Designing an antibody against a LuxR family regulator

How does an antibody grip a surface where charged and greasy side chains lie side by side? This largely helical site on a LuxR family transcriptional regulator from Actinomycetes mixes arginines and glutamates with leucines, valines and prolines. A binder must cover the nonpolar patches without burying charges that have no partner.

Target sequence: MAAVAPGPLSALTPQQLRVARHVAEGLTNREVAAVLALSHRTVDHHLRNVFAALGIRSRVQLVHALIPLSPRPAEARR

Starting antibody Fv: VH: QVQLVQSGAEVKKPGSSVKVSCKVSGGIFGNTAMNWVRQAPGQGLEWMGRILIIYGITNYAQKFQGRVTITADESTSTAYMELSSLRSEDTAVYYCARRSRSPISSIWGQGTMVTVSS VL: DIQMTQSPSSLSASVGDRVTITCQASQDILFLVNWYQHKPGKAPNLLISDAAFLTTGVPSRFSGSGSGTHFTFTISSLQPEDIATYYCQHTYLLNSITFGQGTKLEIK

This is the structural model for those sequences.
């Protein structure tokens, strides 16, 4: 797999992106809910969908996925 | 109340390094990312980089890549920013900053003046 | 890097005036703009996140709008305590955060 790492912003809805960006700053789901005036359950739902859309399983992976990546020309398939 | 307390002013020669500390007191050290921002005299704010302390993940502005190192020491609740190969244009006030928890806003250190002169 | 250009660089207004500051991004950054207030001798203060979300405790006379490349920050009725320099900041990418040049606001 040398799939270009997904452009993380293009894979997400606006609300999913808001949630993802605040999580990447270290806010807990409840804190994100407070900032965005959403319920905790809604933030949990959005975060699950963010993970699914980006093909990731953890908050650490989410932080890394929000860094822009260029395709690496000689490395297809990881 | 959570406070960010920075180390004192420094005068440095060109070519040397400076390491500014930022101690978190009255709260939890590793909750949100610690950012470093500077302001040169008569200029605007300039973001330098950050560390997401709980994971040790750093991100640096392209301009400072290779000259800046941001670290954290959990045992002393202190974050550090080290800038090497100093030039006169690095004369600035350096701030640490993060998101606060209650209320969710921002908190900033008092600033550290670094003067680079021959 | 993404450049953020503020207009105007400075302005004077009277108490009670509506003040508008704009910020232009060099590329589409969606809604990923923060606005800060920086008073002399104080730390910067986050007023608005994600283009339009008012930080807790910030007076309702402050507002923001915009998306894409053009963003607006408004003070609906200027107060004497609003003397400051105002900055937009994009947070589009974690390794490419940039502030605008700032807008110095003075009271006539």
């Amino acid at each position: 797999m040398a799939a270009v790492a997904p452009g993380p912003l293009s894979a997400l809805t606006p609300q999913q992106l808001r949630v993802a960006r605040h999580v990447a700053e270290g806010l807990t789901n409840r804190e994100v809910a407070a900032v965005l005036a959403l319920s905790h359950r809604t933030v949990d739902h959005h975060l699950r969908n963010v993970f699914a859309a980006l093909g990731i399983r953890s908050r650490v992976q989410l932080v890394h996925a929000l860094i822009p990546l260029s395709p690496r020309p000689a490395e297809a398939r990881r | 109340q959570v406070q960010l307390v920075q180390s004192g002013a420094e005068v440095k020669k060109p070519g040397s390094s400076v390491k500014v500390s930022c101690k978190v007191s009255g709260g939890i050290f590793g909750n949100t990312a610690m950012n470093w921002v500077r302001q040169a005299p008569g200029q605007g704010l300039e973001w330098m980089g950050r560390i997401l302390i709980i994971y040790g993940i750093t991100n640096y502005a392209q301009k400072f890549q290779g000259r800046v190192t941001i670290t954290a020491d959990e045992s002393t609740s202190t974050a550090y920013m080290e800038l090497s190969s100093l030039r006169s244009e690095d004369t600035a006030v350096y701030y640490c900053a993060r998101r606060s928890r209650s209320p969710i806003s921002s908190i900033w250190g008092q600033g550290t003046m670094v003067t680079v002169s021959s | 890097d993404i450049q953020m250009t503020q207009s105007p660089s400075s302005l004077s207004a009277s108490v009670g005036d509506r003040v508008t500051i704009t910020c232009q991004a060099s590329q589409d950054i969606l809604f990923l703009v923060n606005w800060y207030q920086h008073k002399p001798g104080k730390a910067p203060n986050l007023l608005i996140s994600d283009a339009a979300f008012l930080t807790t405790g910030v007076p309702s006379r402050f507002s923001g709008s915009g998306s894409g490349t053009h963003f607006t920050f408004t003070i609906s009725s200027l107060q004497p305590e609003d003397i400051a320099t105002y900055y937009c900041q994009h947070t589009y990418l974690l390794n490419s955060i940039t502030f605008g040049q700032g807008t110095k606001l003075e009271i006539k």

All structures and binding outcomes here come from computation, not experiment. Antibody residues carry HC (heavy chain) or LC (light chain) and are numbered sequentially along each chain; residues without a prefix belong to the target. Each design is built on, and compared with, the best so far, called the baseline.

1. What does HC Arg99Glu/Arg101Ser do? In the third heavy-chain loop, HC Arg99 hydrogen-bonds to target His22 and rests against Leu27, while HC Arg101 forms a salt bridge with Glu31. Result: Computed binding goes down. The antibody cannot be placed reliably, so its new contacts are unknown. Removing two positive charges and adding a negative one near target glutamates may be responsible.

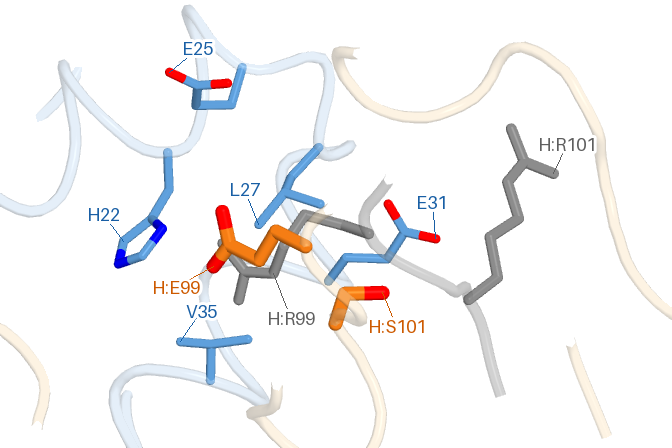
HC Arg99Glu/Arg101Ser near His22, Leu27 and Glu31, with old side chains gray, new ones orange and target residues blue. Only one of the repeated predictions is pictured each time, with dashes for its possible hydrogen bonds; the description keeps to bonds found in a majority of the models.

2. How does HC Ile104Asp/LC Phe53Leu fare? HC Ile104 lies against Glu31 and Val35, and LC Phe53 against Arg18 and Leu36. Result: The prediction is about level, and the baseline stays. The aspartate finds no steady partner, and the leucine only grazes the ring's former neighbors. The antibody shifts, losing the hydrogen bond from HC Arg50 to Ala24 but bringing HC Tyr55 onto Val63, which may compensate.

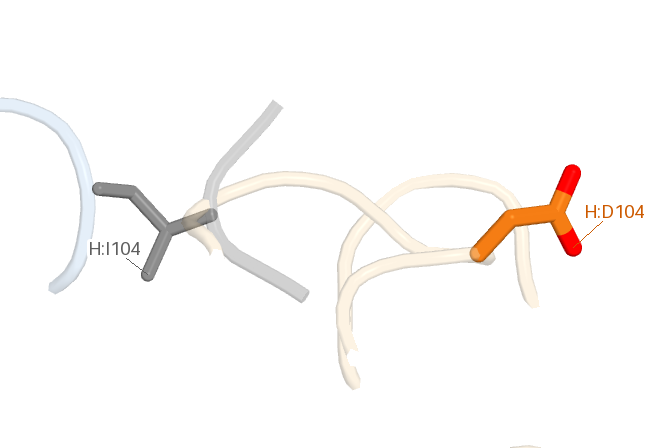
HC Ile104Asp, with the old antibody laid onto the new pose and no target residue near enough to draw.

3. What follows from HC Tyr55Gln/Ile57Thr? In the second heavy-chain loop, HC Tyr55 covers Val60, and HC Ile57 meets Val63 and His64. Result: This design comes out behind in the prediction, with no dependable binding arrangement. Smaller, more polar side chains probably suit the valine patch poorly, though neither substitution can be blamed alone.

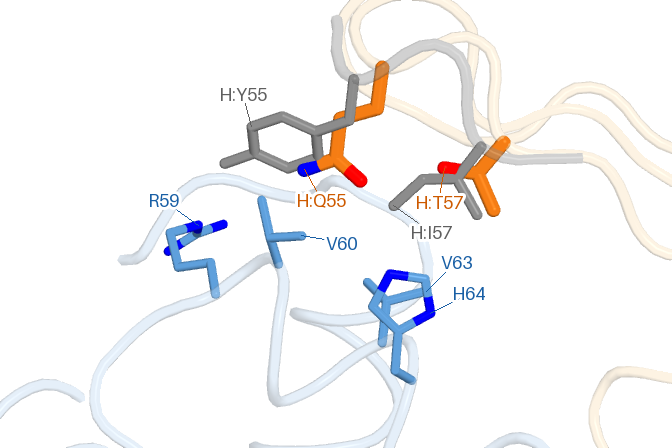
HC Tyr55Gln/Ile57Thr beside Val60, Val63 and His64.

4. What happens with HC Arg101Tyr/LC Phe31Leu? HC Arg101 pairs with Glu31, and LC Phe31 spans Pro14, Leu17 and Arg18. Result: Computed binding holds roughly steady, and neither is kept. The tyrosine settles on Leu27 and Val35, the leucine merely brushes Arg18, and HC Arg99 loses its bond to His22. New nonpolar contact may offset the losses, including the salt bridge.

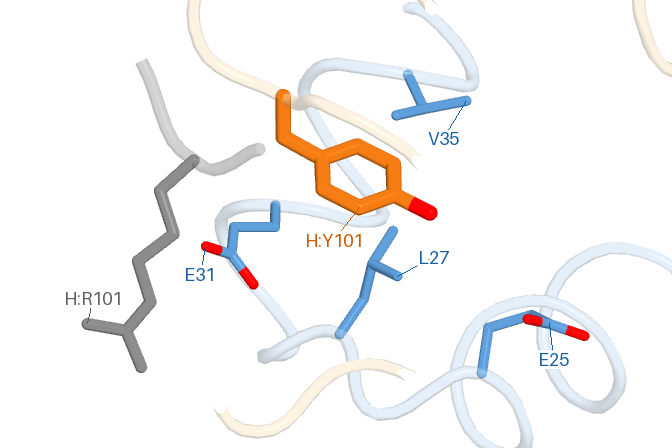
HC Arg101Tyr among Leu27, Glu31 and Val35.

5. What is the effect of HC Thr32Val/Pro103Glu? HC Thr32 sits against Gly26, while HC Pro103 has no consistent target contact. Result: Computed binding goes up, making this the baseline. The valine lightly touches Glu25, Gly26 and Leu27, and the glutamate skims Val35. Elsewhere, HC Tyr55 reaches Val63 and LC Thr91 gains a hydrogen bond to Arg21, while bonds to Ala24 and His22 disappear. These mixed changes do not clearly explain the gain or assign it to either substitution.

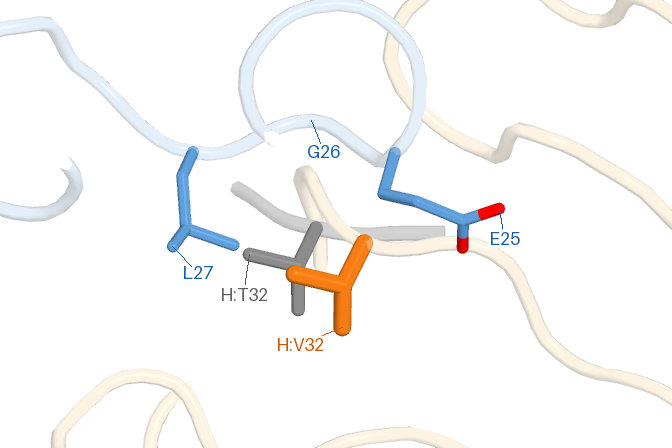
HC Thr32Val beside Glu25, Gly26 and Leu27.

6. How does LC Asp28Leu/Leu94Val compare? LC Asp28 has no steady partner, whereas LC Leu94 leans on Leu66 and shares a backbone hydrogen bond with it. Result: The pair comes out behind in the prediction. LC Leu28 stays unengaged, and LC Val94 touches Leu66 and Ile67 without that bond. The shorter side chain may fit less well, or losing the aspartate may matter indirectly.

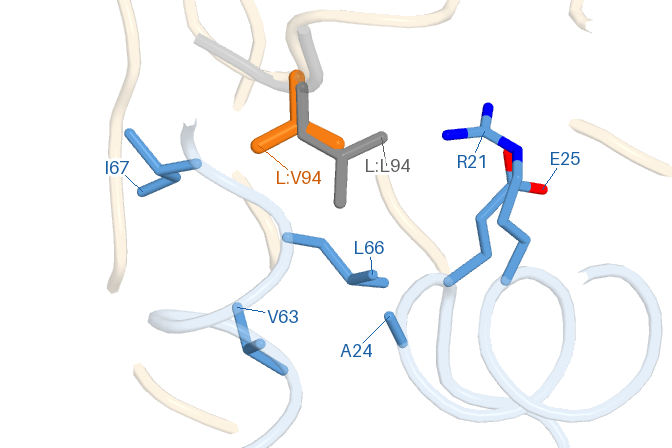
LC Leu94Val near Arg21, Leu66 and Ile67.

7. What does LC Leu32Tyr change? The leucine nestles against Leu17 and Arg21. Result: Computed binding goes down. The tyrosine keeps both partners, and HC Asn31 gains a hydrogen bond to the Gly26 backbone, but LC Phe31 leaves Leu17 and LC Leu94 loses its packing against Leu66. The larger ring plausibly disturbs the surrounding light-chain fit.

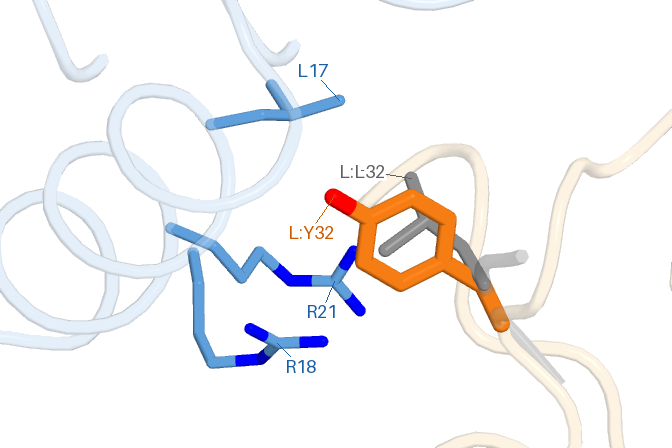
LC Leu32Tyr with Leu17, Arg18 and Arg21.

8. What comes of HC Ile104Leu? The isoleucine contacts Val35. Result: Predicted binding is essentially unchanged, so the baseline stands. Leucine also meets Val35, suggesting that this contact accepts either branching pattern.

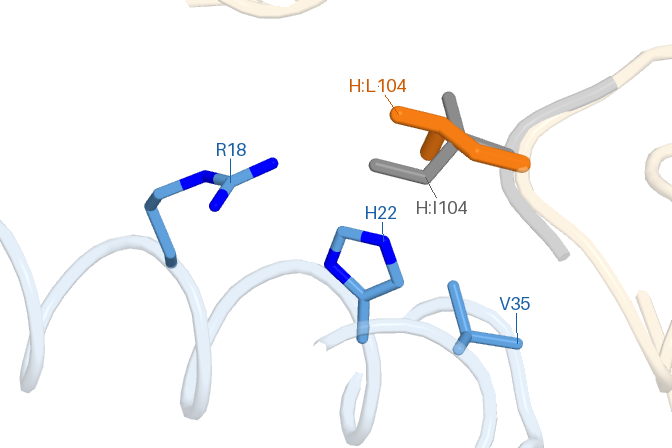
HC Ile104Leu near Arg18, His22 and Val35.

9. What about HC Arg101Thr/Ile104Leu? The arginine makes its salt bridge with Glu31, and the isoleucine rests on Val35. Result: The design comes out ahead in the prediction, and both substitutions carry forward. HC Thr101 lies against Glu31 without a charge pair, HC Leu104 keeps Val35, and HC Val32 takes over the Leu27 contact from HC Arg99. Since the leucine alone makes little difference, the threonine probably drives the gain, perhaps because its compact side chain lets neighboring loops settle.

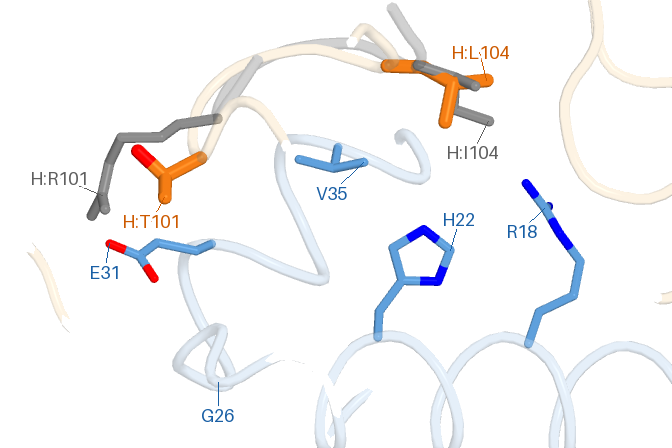
HC Arg101Thr/Ile104Leu with Gly26, Glu31 and Val35.

10. How does HC Tyr55Val perform? The tyrosine now covers both Val60 and Val63. Result: The prediction hardly moves, and tyrosine stays. Valine reaches only Val63, so a smaller nonpolar contact appears sufficient here.

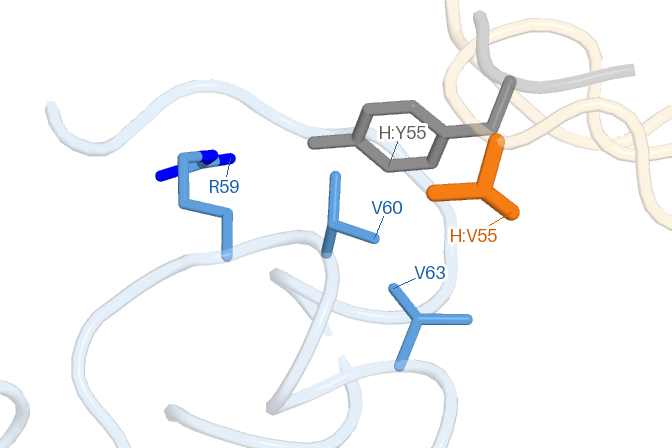
HC Tyr55Val beside Arg59, Val60 and Val63.

11. What does LC Asp50Glu do? The aspartate forms salt bridges with Arg18 and Arg21. Result: Computed binding stays about level, leaving the baseline in place. The longer glutamate keeps the Arg18 bridge and exchanges the other for a hydrogen bond to His22, while LC Leu94 gains contact with Arg21. The trade seems even.

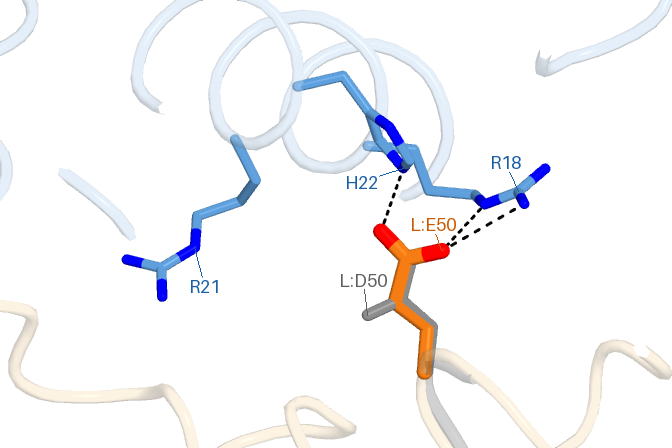
LC Asp50Glu among Arg18, Arg21 and His22.

12. What happens with HC Arg99Pro? The arginine hydrogen-bonds to His22. Result: Computed binding goes up, and proline joins the baseline. It gives up that bond and only brushes Glu25 and Leu27, so direct contacts do not explain the gain. Proline restricts the backbone and may hold the loop in a suitable shape.

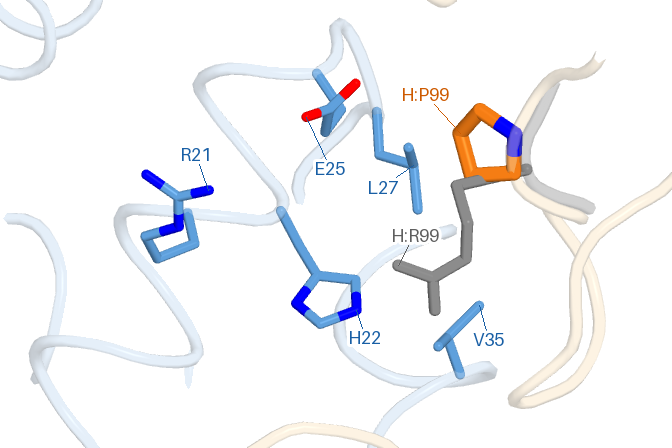
HC Arg99Pro near His22, Glu25 and Leu27.

13. How does HC Asn31Arg/LC Leu94Ile fare? HC Asn31 grazes Glu25 and Gly26, and LC Leu94 now lies against Arg21 and Ile67. Result: The design roughly ties in the prediction and is not kept. The arginine hydrogen-bonds to the Gly26 backbone and forms a salt bridge with Glu31, while the isoleucine meets Leu66 and Ile67. The cost of stripping water from the new polar partners may cancel their benefit.

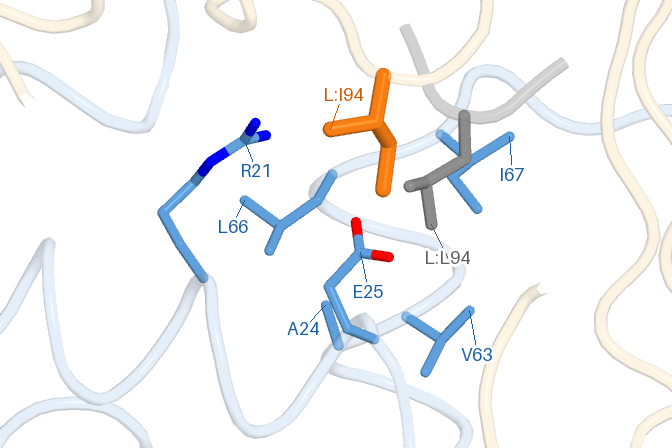
LC Leu94Ile with Arg21, Leu66 and Ile67.

14. What follows from HC Ser102Thr/LC Leu93Tyr? HC Ser102 skims Ala34 and Val35, and LC Leu93 rests on Pro68. Result: Predicted binding is much the same, and the baseline remains. Both replacements keep the same contacts, so their extra bulk apparently adds little.

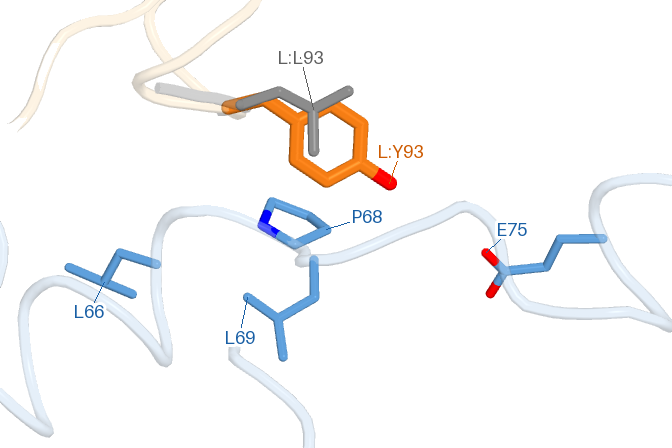
LC Leu93Tyr near Leu66, Pro68 and Leu69.

15. What is the effect of HC Thr101Ala/Ser102Tyr? The threonine contacts Glu31, and the serine sits at the edge of Ala34 and Val35. Result: Computed binding goes down sharply. Alanine still meets Glu31, but tyrosine only grazes that residue and leaves the serine's partners. HC Leu52 also loses contact with Glu25. A bulky ring beside a trimmed side chain may distort the loop, although these modest contact changes hardly explain so large a drop.

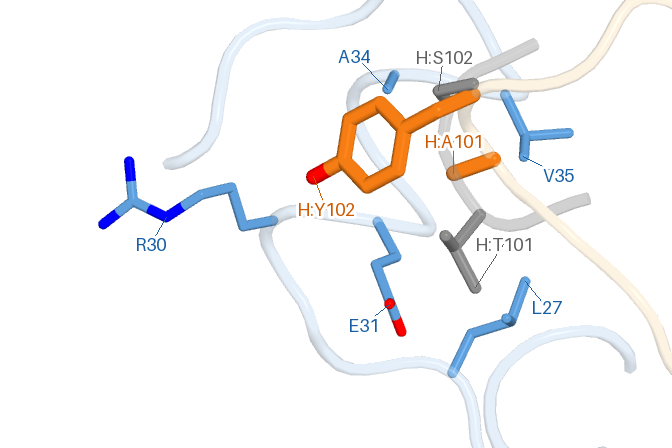
HC Thr101Ala/Ser102Tyr beside Glu31, Ala34 and Val35.

16. What comes of HC Glu103Pro/LC Tyr92Leu? HC Glu103, which reverts to its starting identity, lightly touches Val35, and LC Tyr92 brushes Leu9 and Arg21. Result: This design comes out far behind in the prediction. The proline has no steady contact, while LC Leu92, LC Asp28 and LC Leu30 all meet Pro6. A changed heavy-chain loop or a rearranged target N-terminus could be responsible.

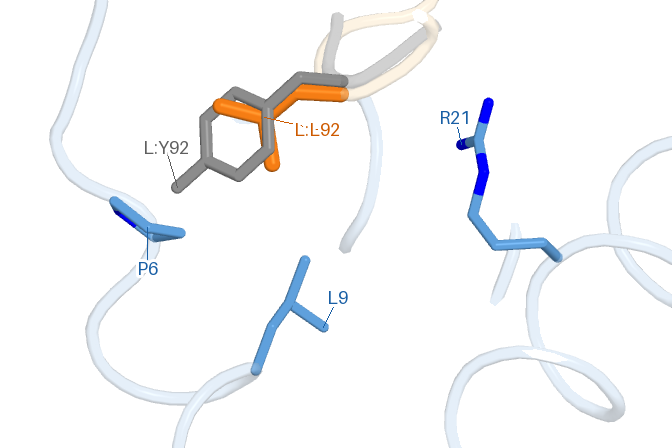
LC Tyr92Leu with Pro6, Leu9 and Arg21.

17. How does LC Phe53Tyr/Tyr92Leu compare? LC Phe53 lies along Arg18, and LC Tyr92 has glancing contacts with Leu9 and Arg21. Result: Computed binding is about unchanged, and neither is adopted. LC Tyr53 keeps Arg18, and the LC Leu92 backbone hydrogen-bonds to Arg21. Tolerance of leucine here points toward HC Glu103Pro as the trouble in design 16, though that substitution is never tested alone.

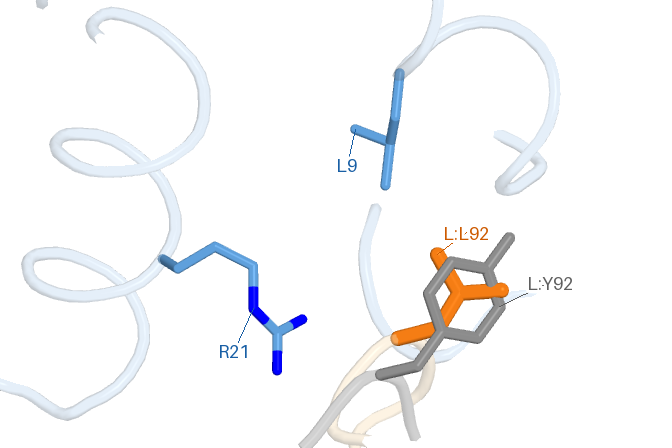
LC Tyr92Leu beside Leu9 and Arg21.

The best overall is design 12, carrying HC Thr32Val/Arg99Pro/Arg101Thr/Pro103Glu/Ile104Leu with an unchanged light chain. It comes out far ahead of the starting antibody in the prediction, with a confidently modelled interface.

Final sequence: VH: QVQLVQSGAEVKKPGSSVKVSCKVSGGIFGNVAMNWVRQAPGQGLEWMGRILIIYGITNYAQKFQGRVTITADESTSTAYMELSSLRSEDTAVYYCARPSTSELSSIWGQGTMVTVSS VL: DIQMTQSPSSLSASVGDRVTITCQASQDILFLVNWYQHKPGKAPNLLISDAAFLTTGVPSRFSGSGSGTHFTFTISSLQPEDIATYYCQHTYLLNSITFGQGTKLEIK

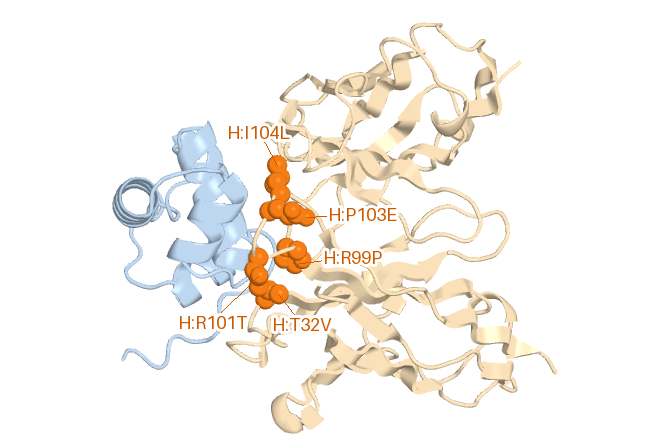
The whole final complex, with the target pale blue, the antibody pale orange and side chains that differ from the start as orange spheres.

What does this target want from a binder? On the heavy chain, the predictions favor nonpolar cover: HC Val32 on Gly26 and Leu27, HC Leu52 on Val63, tyrosine or valine at HC 55 on the same patch, and leucine or isoleucine at HC 104 on Val35. Target Glu25 is held by a salt bridge from HC Arg50 and a backbone hydrogen bond from HC Ala33. In the third loop, compact HC Pro99 and HC Thr101 are preferred to arginines, probably alongside a small residue at HC 102 and glutamate at HC 103.

On the light chain, the predictions favor an acid at LC 50 facing Arg18, which LC Phe31 and LC Phe53 also cover. LC Thr91 hydrogen-bonds to Arg21, and leucines at LC 32, 93 and 94 meet Leu17, Pro68 and Ile67, respectively.

The predictions argue against tyrosine at LC 32. Less certainly, because the substitutions come in pairs, they disfavor small polar residues at HC 55 and 57, glutamate at HC 99 with serine at HC 101, alanine at HC 101 with tyrosine at HC 102, proline at HC 103, and leucine at LC 28 with valine at LC 94. Overall, they appear to reward a good fit more than additional salt bridges.